User: The target is an exonuclease from Caudoviricetes, the tailed bacteriophages, or possibly one domain of it. What site does the starting minibinder cover?

Target: MNHAMIDVEALRLNKPFRAPLMEIGVVAFNDKGEVIESLRILVKKEGLPRWASVEKTTLEWWKEQDCWHQLQRDIMRLGISAEQAMHEMNAFLRKHNVGPCWFAGPQYDQVMLEAYLADFGIPYHWQYNDSRDFRTIRKQYPDEYQSVPVRGNHQAVEDCLFQVKVLRAIYVSTGRAWK

Starting binder: DEKFDKFYDELAAILDKYFKSEEFSDYDWFGISYDEDNKQLKVYYVDSYNNNKPFTLDDLPEELKNALEKVIKKYYS

Advisor: It covers helices and loops where the target's hydrophobic Leu11, Val54, Leu59 and Met76 lie among charged residues such as Lys45, Lys63 and Arg73. Structures and outcomes alike come from computer prediction, not laboratory measurement.

User: What happens with leucine in place of the binder's Phe7 and valine in place of Ser33?

Advisor: Phe7, in helix 1, rests on target Met76; Ser33, in strand 1, has no stable contact. The variant scores below the start, which remains the baseline. Leu7 loses Met76 and Val33 only grazes the target, so lost packing may be responsible.

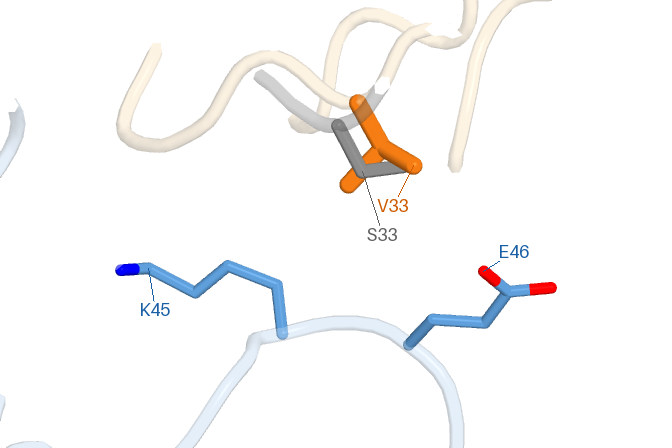
Valine (orange) in place of Ser33 (gray), with target Lys45 and Glu46 (blue). Throughout, dashed lines are the polar contacts of just the one model drawn; only those that persist from model to model count as bonds in the text.

User: And phenylalanine in place of Tyr34, with glutamate in place of Asn50?

Advisor: Tyr34, in strand 1, brushes target Met76; Asn50, in strand 3, makes a backbone hydrogen bond to target Ser53. Predicted affinity increases, and both mutations enter the baseline. Those contacts persist, while Glu50 adds a salt bridge to target Arg12 and a hydrogen bond to the Lys56 backbone. Binder Asn52 also bonds to target Ala52's backbone. These polar links plausibly help, though neither mutation is tested alone.

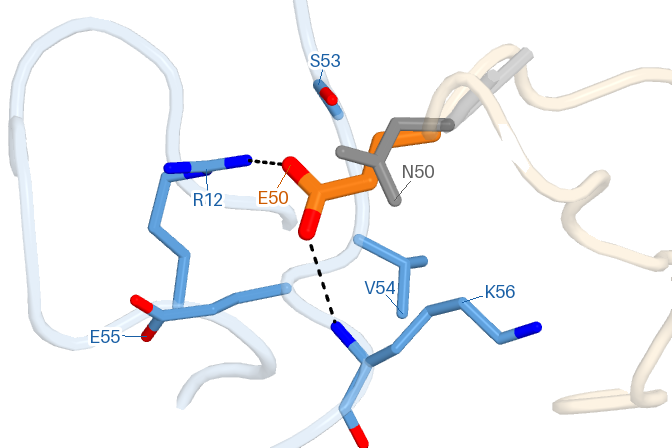
Glutamate in place of Asn50, with target Arg12, Ser53 and Lys56.

User: What about glutamate in place of Asp28 and histidine in place of Ile32?

Advisor: In strand 1, Asp28 touches target Leu59 and pairs with Lys63, while Ile32 meets target Met76. This variant scores far below the baseline. The replacements keep those contacts, though binder Glu50 loses its bond to target Lys56. Polar histidine may suit methionine poorly, but the contacts hardly explain so large a drop.

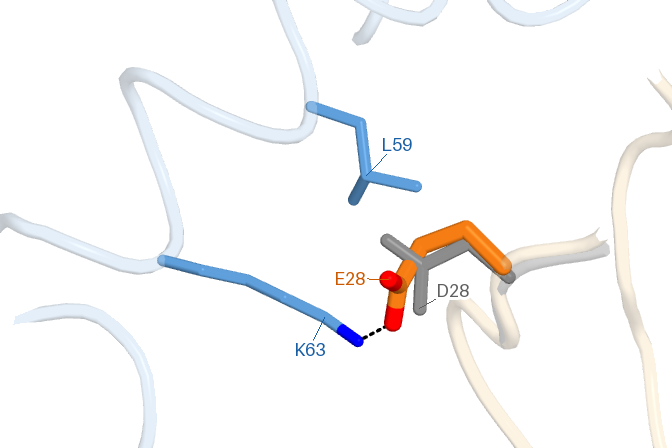
Glutamate in place of Asp28, with target Leu59 and Lys63.

User: Arginine in place of Asp28, and aspartate in place of Asn52?

Advisor: Asp28 pairs with target Lys63; Asn52, in strand 3, bonds to the target backbone at Ala52 and Val54. The mutations are expected to reduce affinity. Arg28 bridges to target Glu60 instead, and Asp52 loses the Ala52 bond. The new charge pair apparently cannot cover those losses.

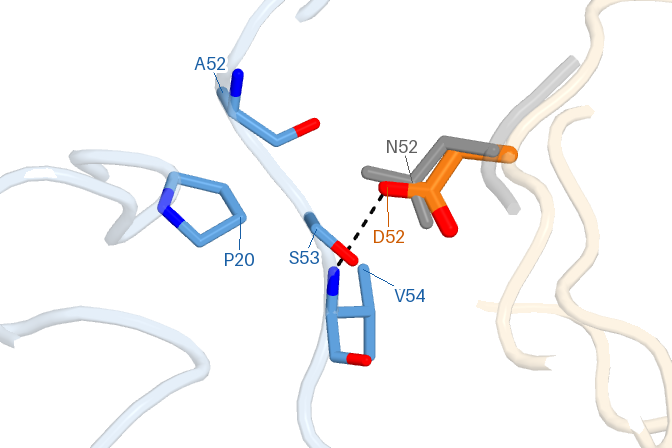
Aspartate in place of Asn52, with target Ala52, Ser53 and Val54.

User: How about leucine in place of Ile32 and tyrosine in place of Ser48?

Advisor: Ile32 lies against target Met76, and Ser48, in a loop, skims target Lys56. Predicted affinity is about the same, so the baseline stays. Leu32 still meets Met76, suggesting that either aliphatic side chain serves, while Tyr48 finds no lasting partner.

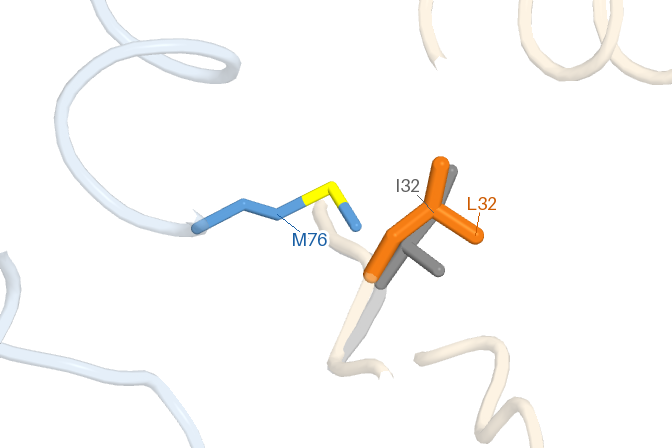
Leucine in place of Ile32, with target Met76.

User: Tryptophan in place of Asp5, with serine in place of Tyr8?

Advisor: Both are in helix 1. Asp5 touches target Arg73 and pairs with Arg77; Tyr8 hydrogen-bonds to target His69 and nestles against it, Gln72, Arg73 and Met76. The change is predicted to destabilize the complex. Trp5 keeps only Arg73, and Ser8 loses His69 and Gln72. These losses seem to outweigh gains elsewhere, including a salt bridge from binder Glu36 to target Arg77.

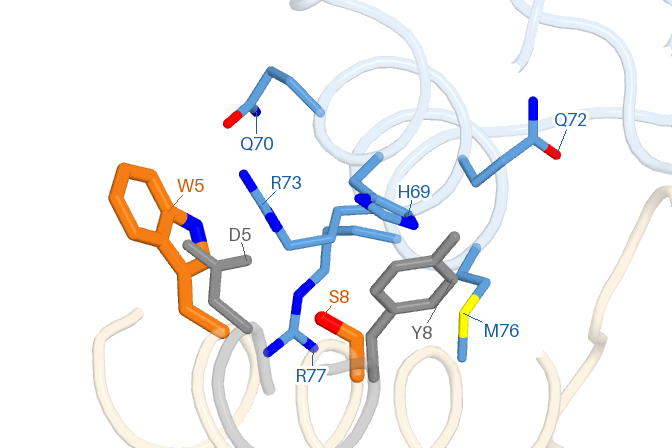
Serine in place of Tyr8 and tryptophan in place of Asp5, with target His69, Gln72, Arg73, Met76 and Arg77.

User: And glutamine in place of Asp1, with asparagine in place of Tyr8?

Advisor: Asp1, at the binder's tip, grazes target Arg77, while Tyr8 reaches from target His69 to Met76. Predicted affinity decreases sharply. Gln1 settles against Arg77, but Asn8, like serine, loses His69 and Gln72. A short polar side chain probably cannot replace the ring and its hydroxyl.

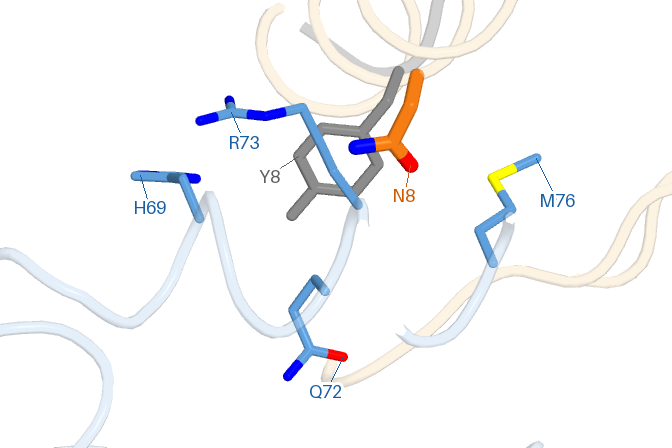
Asparagine in place of Tyr8, with target His69, Gln72, Arg73 and Met76.

User: What of tryptophan in place of both Val46 and Asn52?

Advisor: Val46, in strand 2, sits against target Val54 and Lys56; Asn52 bonds to the nearby target backbone. By the model, this variant is less likely to bind. Trp46 gains a bond to the Val54 backbone, but Trp52 leaves Ser53 and Val54 for target Leu48, and binder Glu50 loses its Lys56 bond. The added bulk may disturb the fit along this loop.

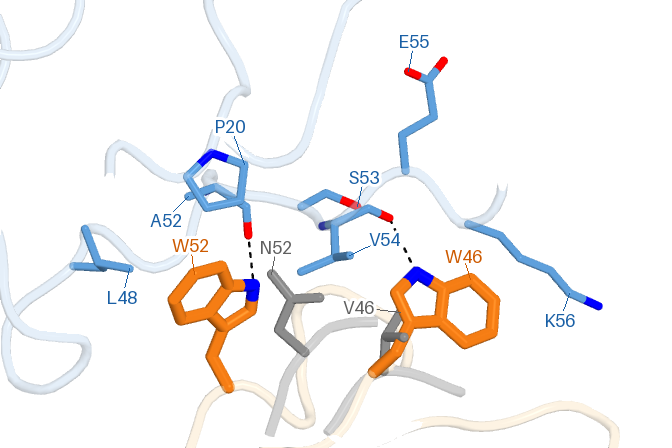
Tryptophan in place of Val46 and Asn52, with target Leu48, Ala52, Val54 and Lys56.

User: Valine in place of Ala12, and asparagine in place of Asp16?

Advisor: Both helix 1 residues lightly touch target His69, and Asp16 also brushes target Lys63. The variant scores level with the baseline and is not kept. Val12 leans on His69, Asn16 disengages, and the hydrogen bond to His69 passes from binder Tyr8 to Asp9. Gains and losses may cancel.

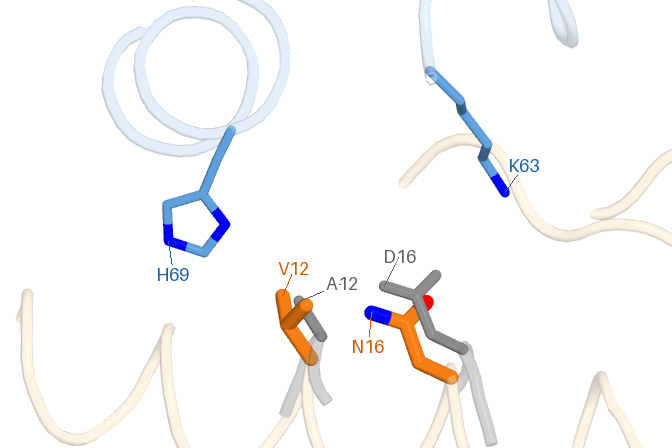
Valine in place of Ala12 and asparagine in place of Asp16, with target Lys63 and His69.

User: What does leucine in place of Trp29 do, with threonine in place of Asp47?

Advisor: Trp29, in strand 1, contacts target His69 and bonds through its backbone to Lys63; Asp47, in strand 2, skims target Lys56. Predicted affinity decreases. Leu29 keeps the backbone bond but loses His69, and Thr47 makes no lasting contact. Binder Glu50 and Asn52 also lose hydrogen bonds, suggesting a wider shift in fit.

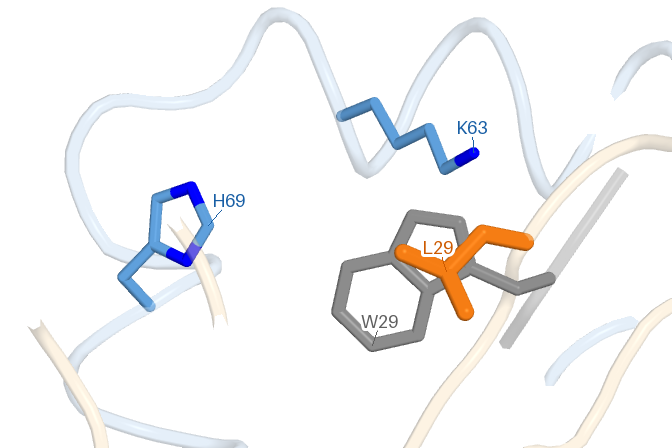
Leucine in place of Trp29, with target Lys63 and His69.

User: Proline in place of Asp1, and phenylalanine in place of Gly31?

Advisor: Asp1 just reaches target Arg77, and Gly31, in strand 1, grazes target Lys45. This variant scores below the baseline. Pro1 stays marginal, while Phe31 presses on target Lys44, Lys45 and Ile75. Target Glu46 trades its salt bridge with binder Lys42 for a hydrogen bond with binder Ser33, so the ring may displace more than it adds.

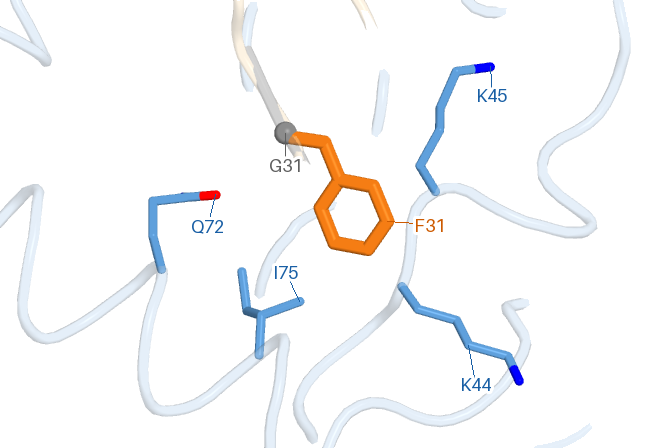
Phenylalanine in place of Gly31, with target Lys44, Lys45 and Ile75.

User: And histidine in place of Asp1, with leucine in place of Glu50?

Advisor: Asp1 brushes target Arg77, whereas Glu50 links to target Arg12, Ser53 and Lys56. The pair is expected to reduce affinity. His1 rests on Arg77, but Leu50 retains only a faint touch on Ser53. Losing glutamate's polar links is the likely cost.

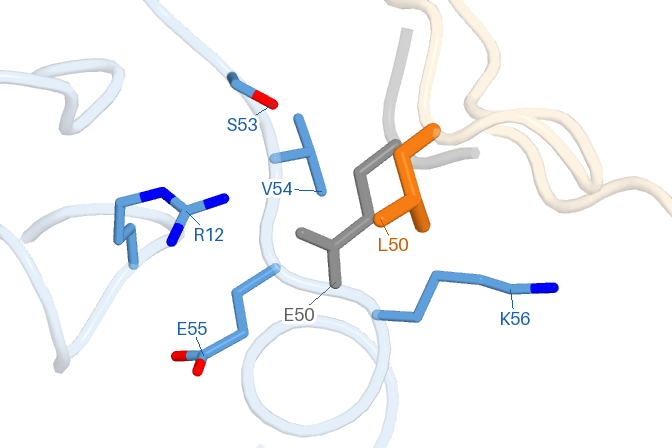
Leucine in place of Glu50, with target Arg12, Ser53 and Lys56.

User: Phenylalanine in place of Asp5, and arginine in place of Phe30?

Advisor: Asp5 pairs with target Arg77; Phe30, in strand 1, sits among target Leu11, Lys45, Val54 and Leu59. The variant is far less likely to bind, by the model. No reliable bound arrangement emerges, so its contacts are unknown. A positive charge in that largely hydrophobic pocket could be costly, as could removing the salt bridge.

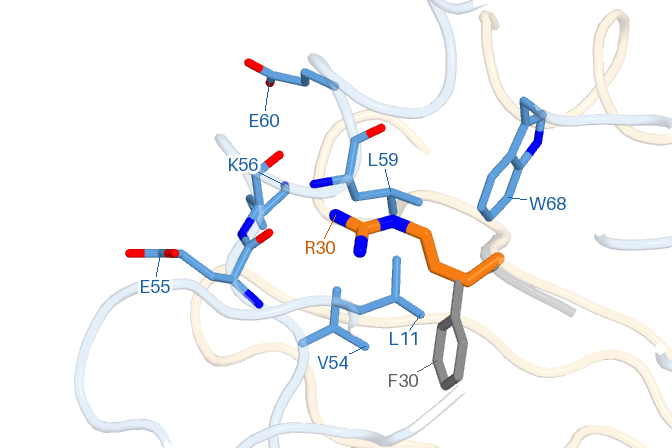
Arginine in place of Phe30, overlaid on the baseline's pose, with target Leu11, Val54 and Leu59.

User: What about leucine in place of Ala12 and tryptophan in place of Phe30?

Advisor: Ala12 skims target His69, and Phe30 occupies that pocket. These mutations are predicted to destabilize the complex. Trp30 keeps the pocket contacts and adds target Leu48, while Leu12 meets His69 and binder Tyr8 loses hold of it. Crowding at either position is possible.

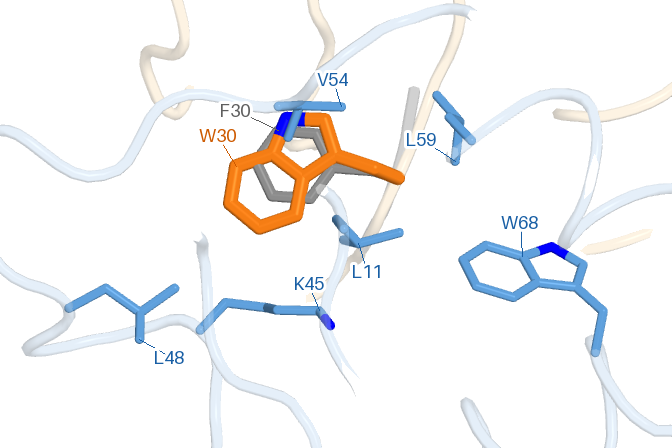
Tryptophan in place of Phe30, with target Leu11, Lys45, Leu48, Val54 and Leu59.

User: Valine in place of Phe30, with asparagine in place of Glu50?

Advisor: Phe30 spans the pocket, and Glu50 engages target Arg12, Ser53 and Lys56. Predicted affinity decreases. Val30 reaches only target Leu59, Asn50 makes merely glancing contacts, and binder Asn52 loses its bond to target Val54. An underfilled pocket and lost polar links may both contribute.

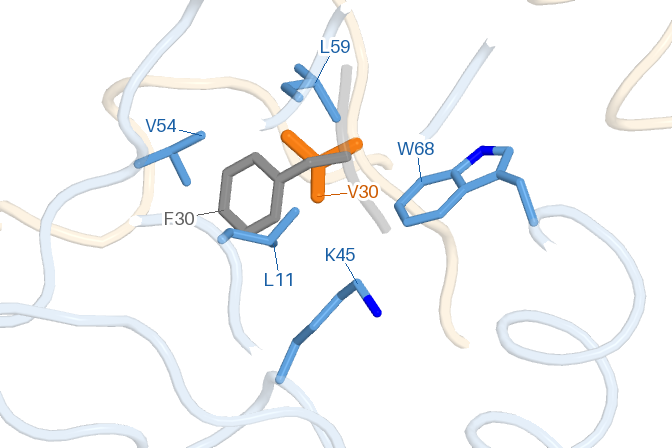
Valine in place of Phe30, with target Leu11, Lys45, Val54 and Leu59.

User: And tyrosine in place of Phe30, with valine in place of Pro54?

Advisor: Phe30 contacts target Leu11, Lys45, Val54 and Leu59; binder Pro54, in strand 3, has no consistent target partner. The mutations are expected to enhance affinity, and both join the baseline. Tyr30 keeps the same neighbors and the new valine stays off the target, so the contacts do not explain the gain or assign it to either mutation.

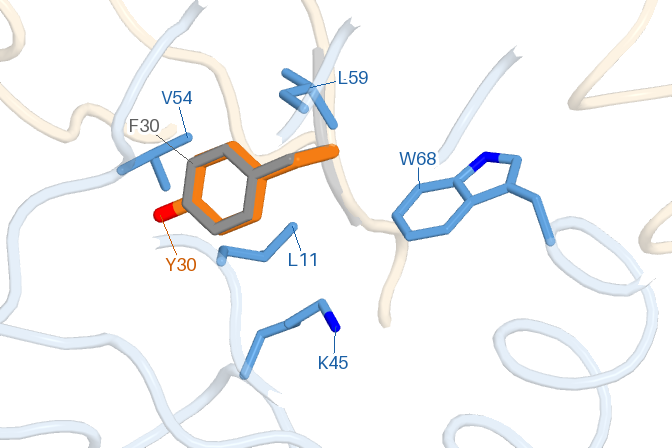
Tyrosine in place of Phe30, with target Leu11, Lys45, Val54 and Leu59.

User: Tryptophan in place of Phe4, and aspartate in place of Asn52?

Advisor: Phe4, in helix 1, lies on target Met76 and Arg77; Asn52 bonds to target Ala52 and Val54. The variant scores below the new baseline. Trp4 keeps its partners, but Asp52 again loses the Ala52 bond, perhaps because its side chain lacks asparagine's hydrogen bond donor. Binder Asp5 also loses its bridge to Arg77, and binder Asp26 its backbone bond to target Lys56.

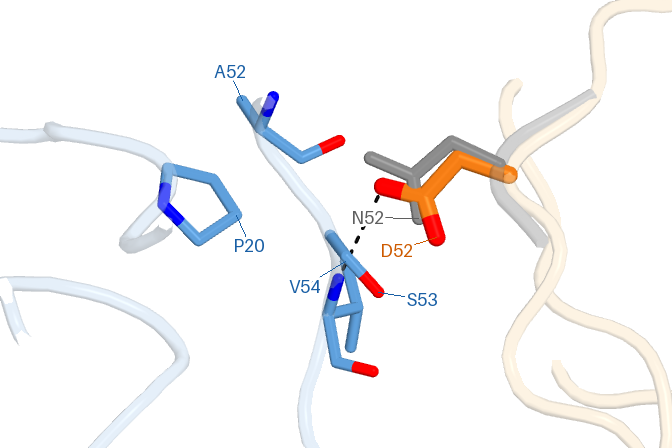
Aspartate in place of Asn52, with target Ala52, Ser53 and Val54.

User: Which design comes out best overall?

Advisor: The one with phenylalanine in place of Tyr34, glutamate in place of Asn50, tyrosine in place of Phe30 and valine in place of Pro54. It scores above the start, with a confidently predicted interface.

Its sequence: DEKFDKFYDELAAILDKYFKSEEFSDYDWYGISFDEDNKQLKVYYVDSYENNKVFTLDDLPEELKNALEKVIKKYYS

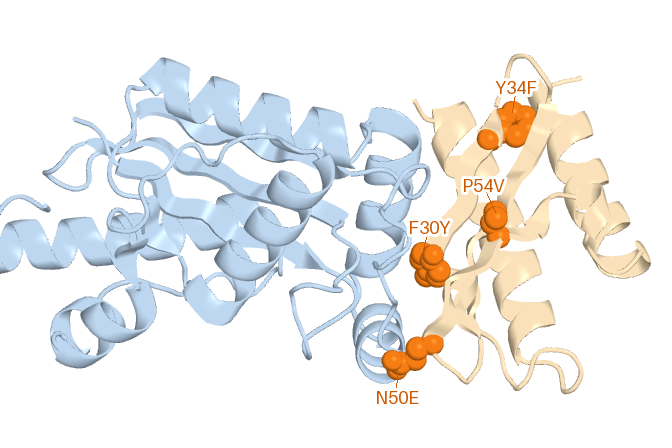
The final complex, with the target pale blue, the binder pale orange and side chains that differ from the start as orange spheres.

User: What does this target want from a binder?

Advisor: Because mutations come in pairs, individual preferences are inferred. The predictions favor tyrosine or phenylalanine at binder position 30, between target Leu11, Val54 and Leu59, and tyrosine at position 8, along target His69 to Met76. They also favor hydrophobic cover for Met76, from binder Phe4, Phe7 and isoleucine or leucine at 32.

Around these, they favor matched polar partners: binder Glu50 for target Arg12, binder Asp28 for Lys63, binder Asp5 and Asp9 for Arg77 and Arg73, binder Lys42 for Glu46, and binder Asn52 for the backbone of Ala52 and Val54.

They argue against short polar residues at 8, histidine at 32, aspartate at 52, leucine at 29 or 50, and arginine, valine or tryptophan at 30. Large rings at 31, 46 and 52 also look unfavorable: new contacts can come with lower predicted affinity when existing salt bridges or hydrogen bonds are lost.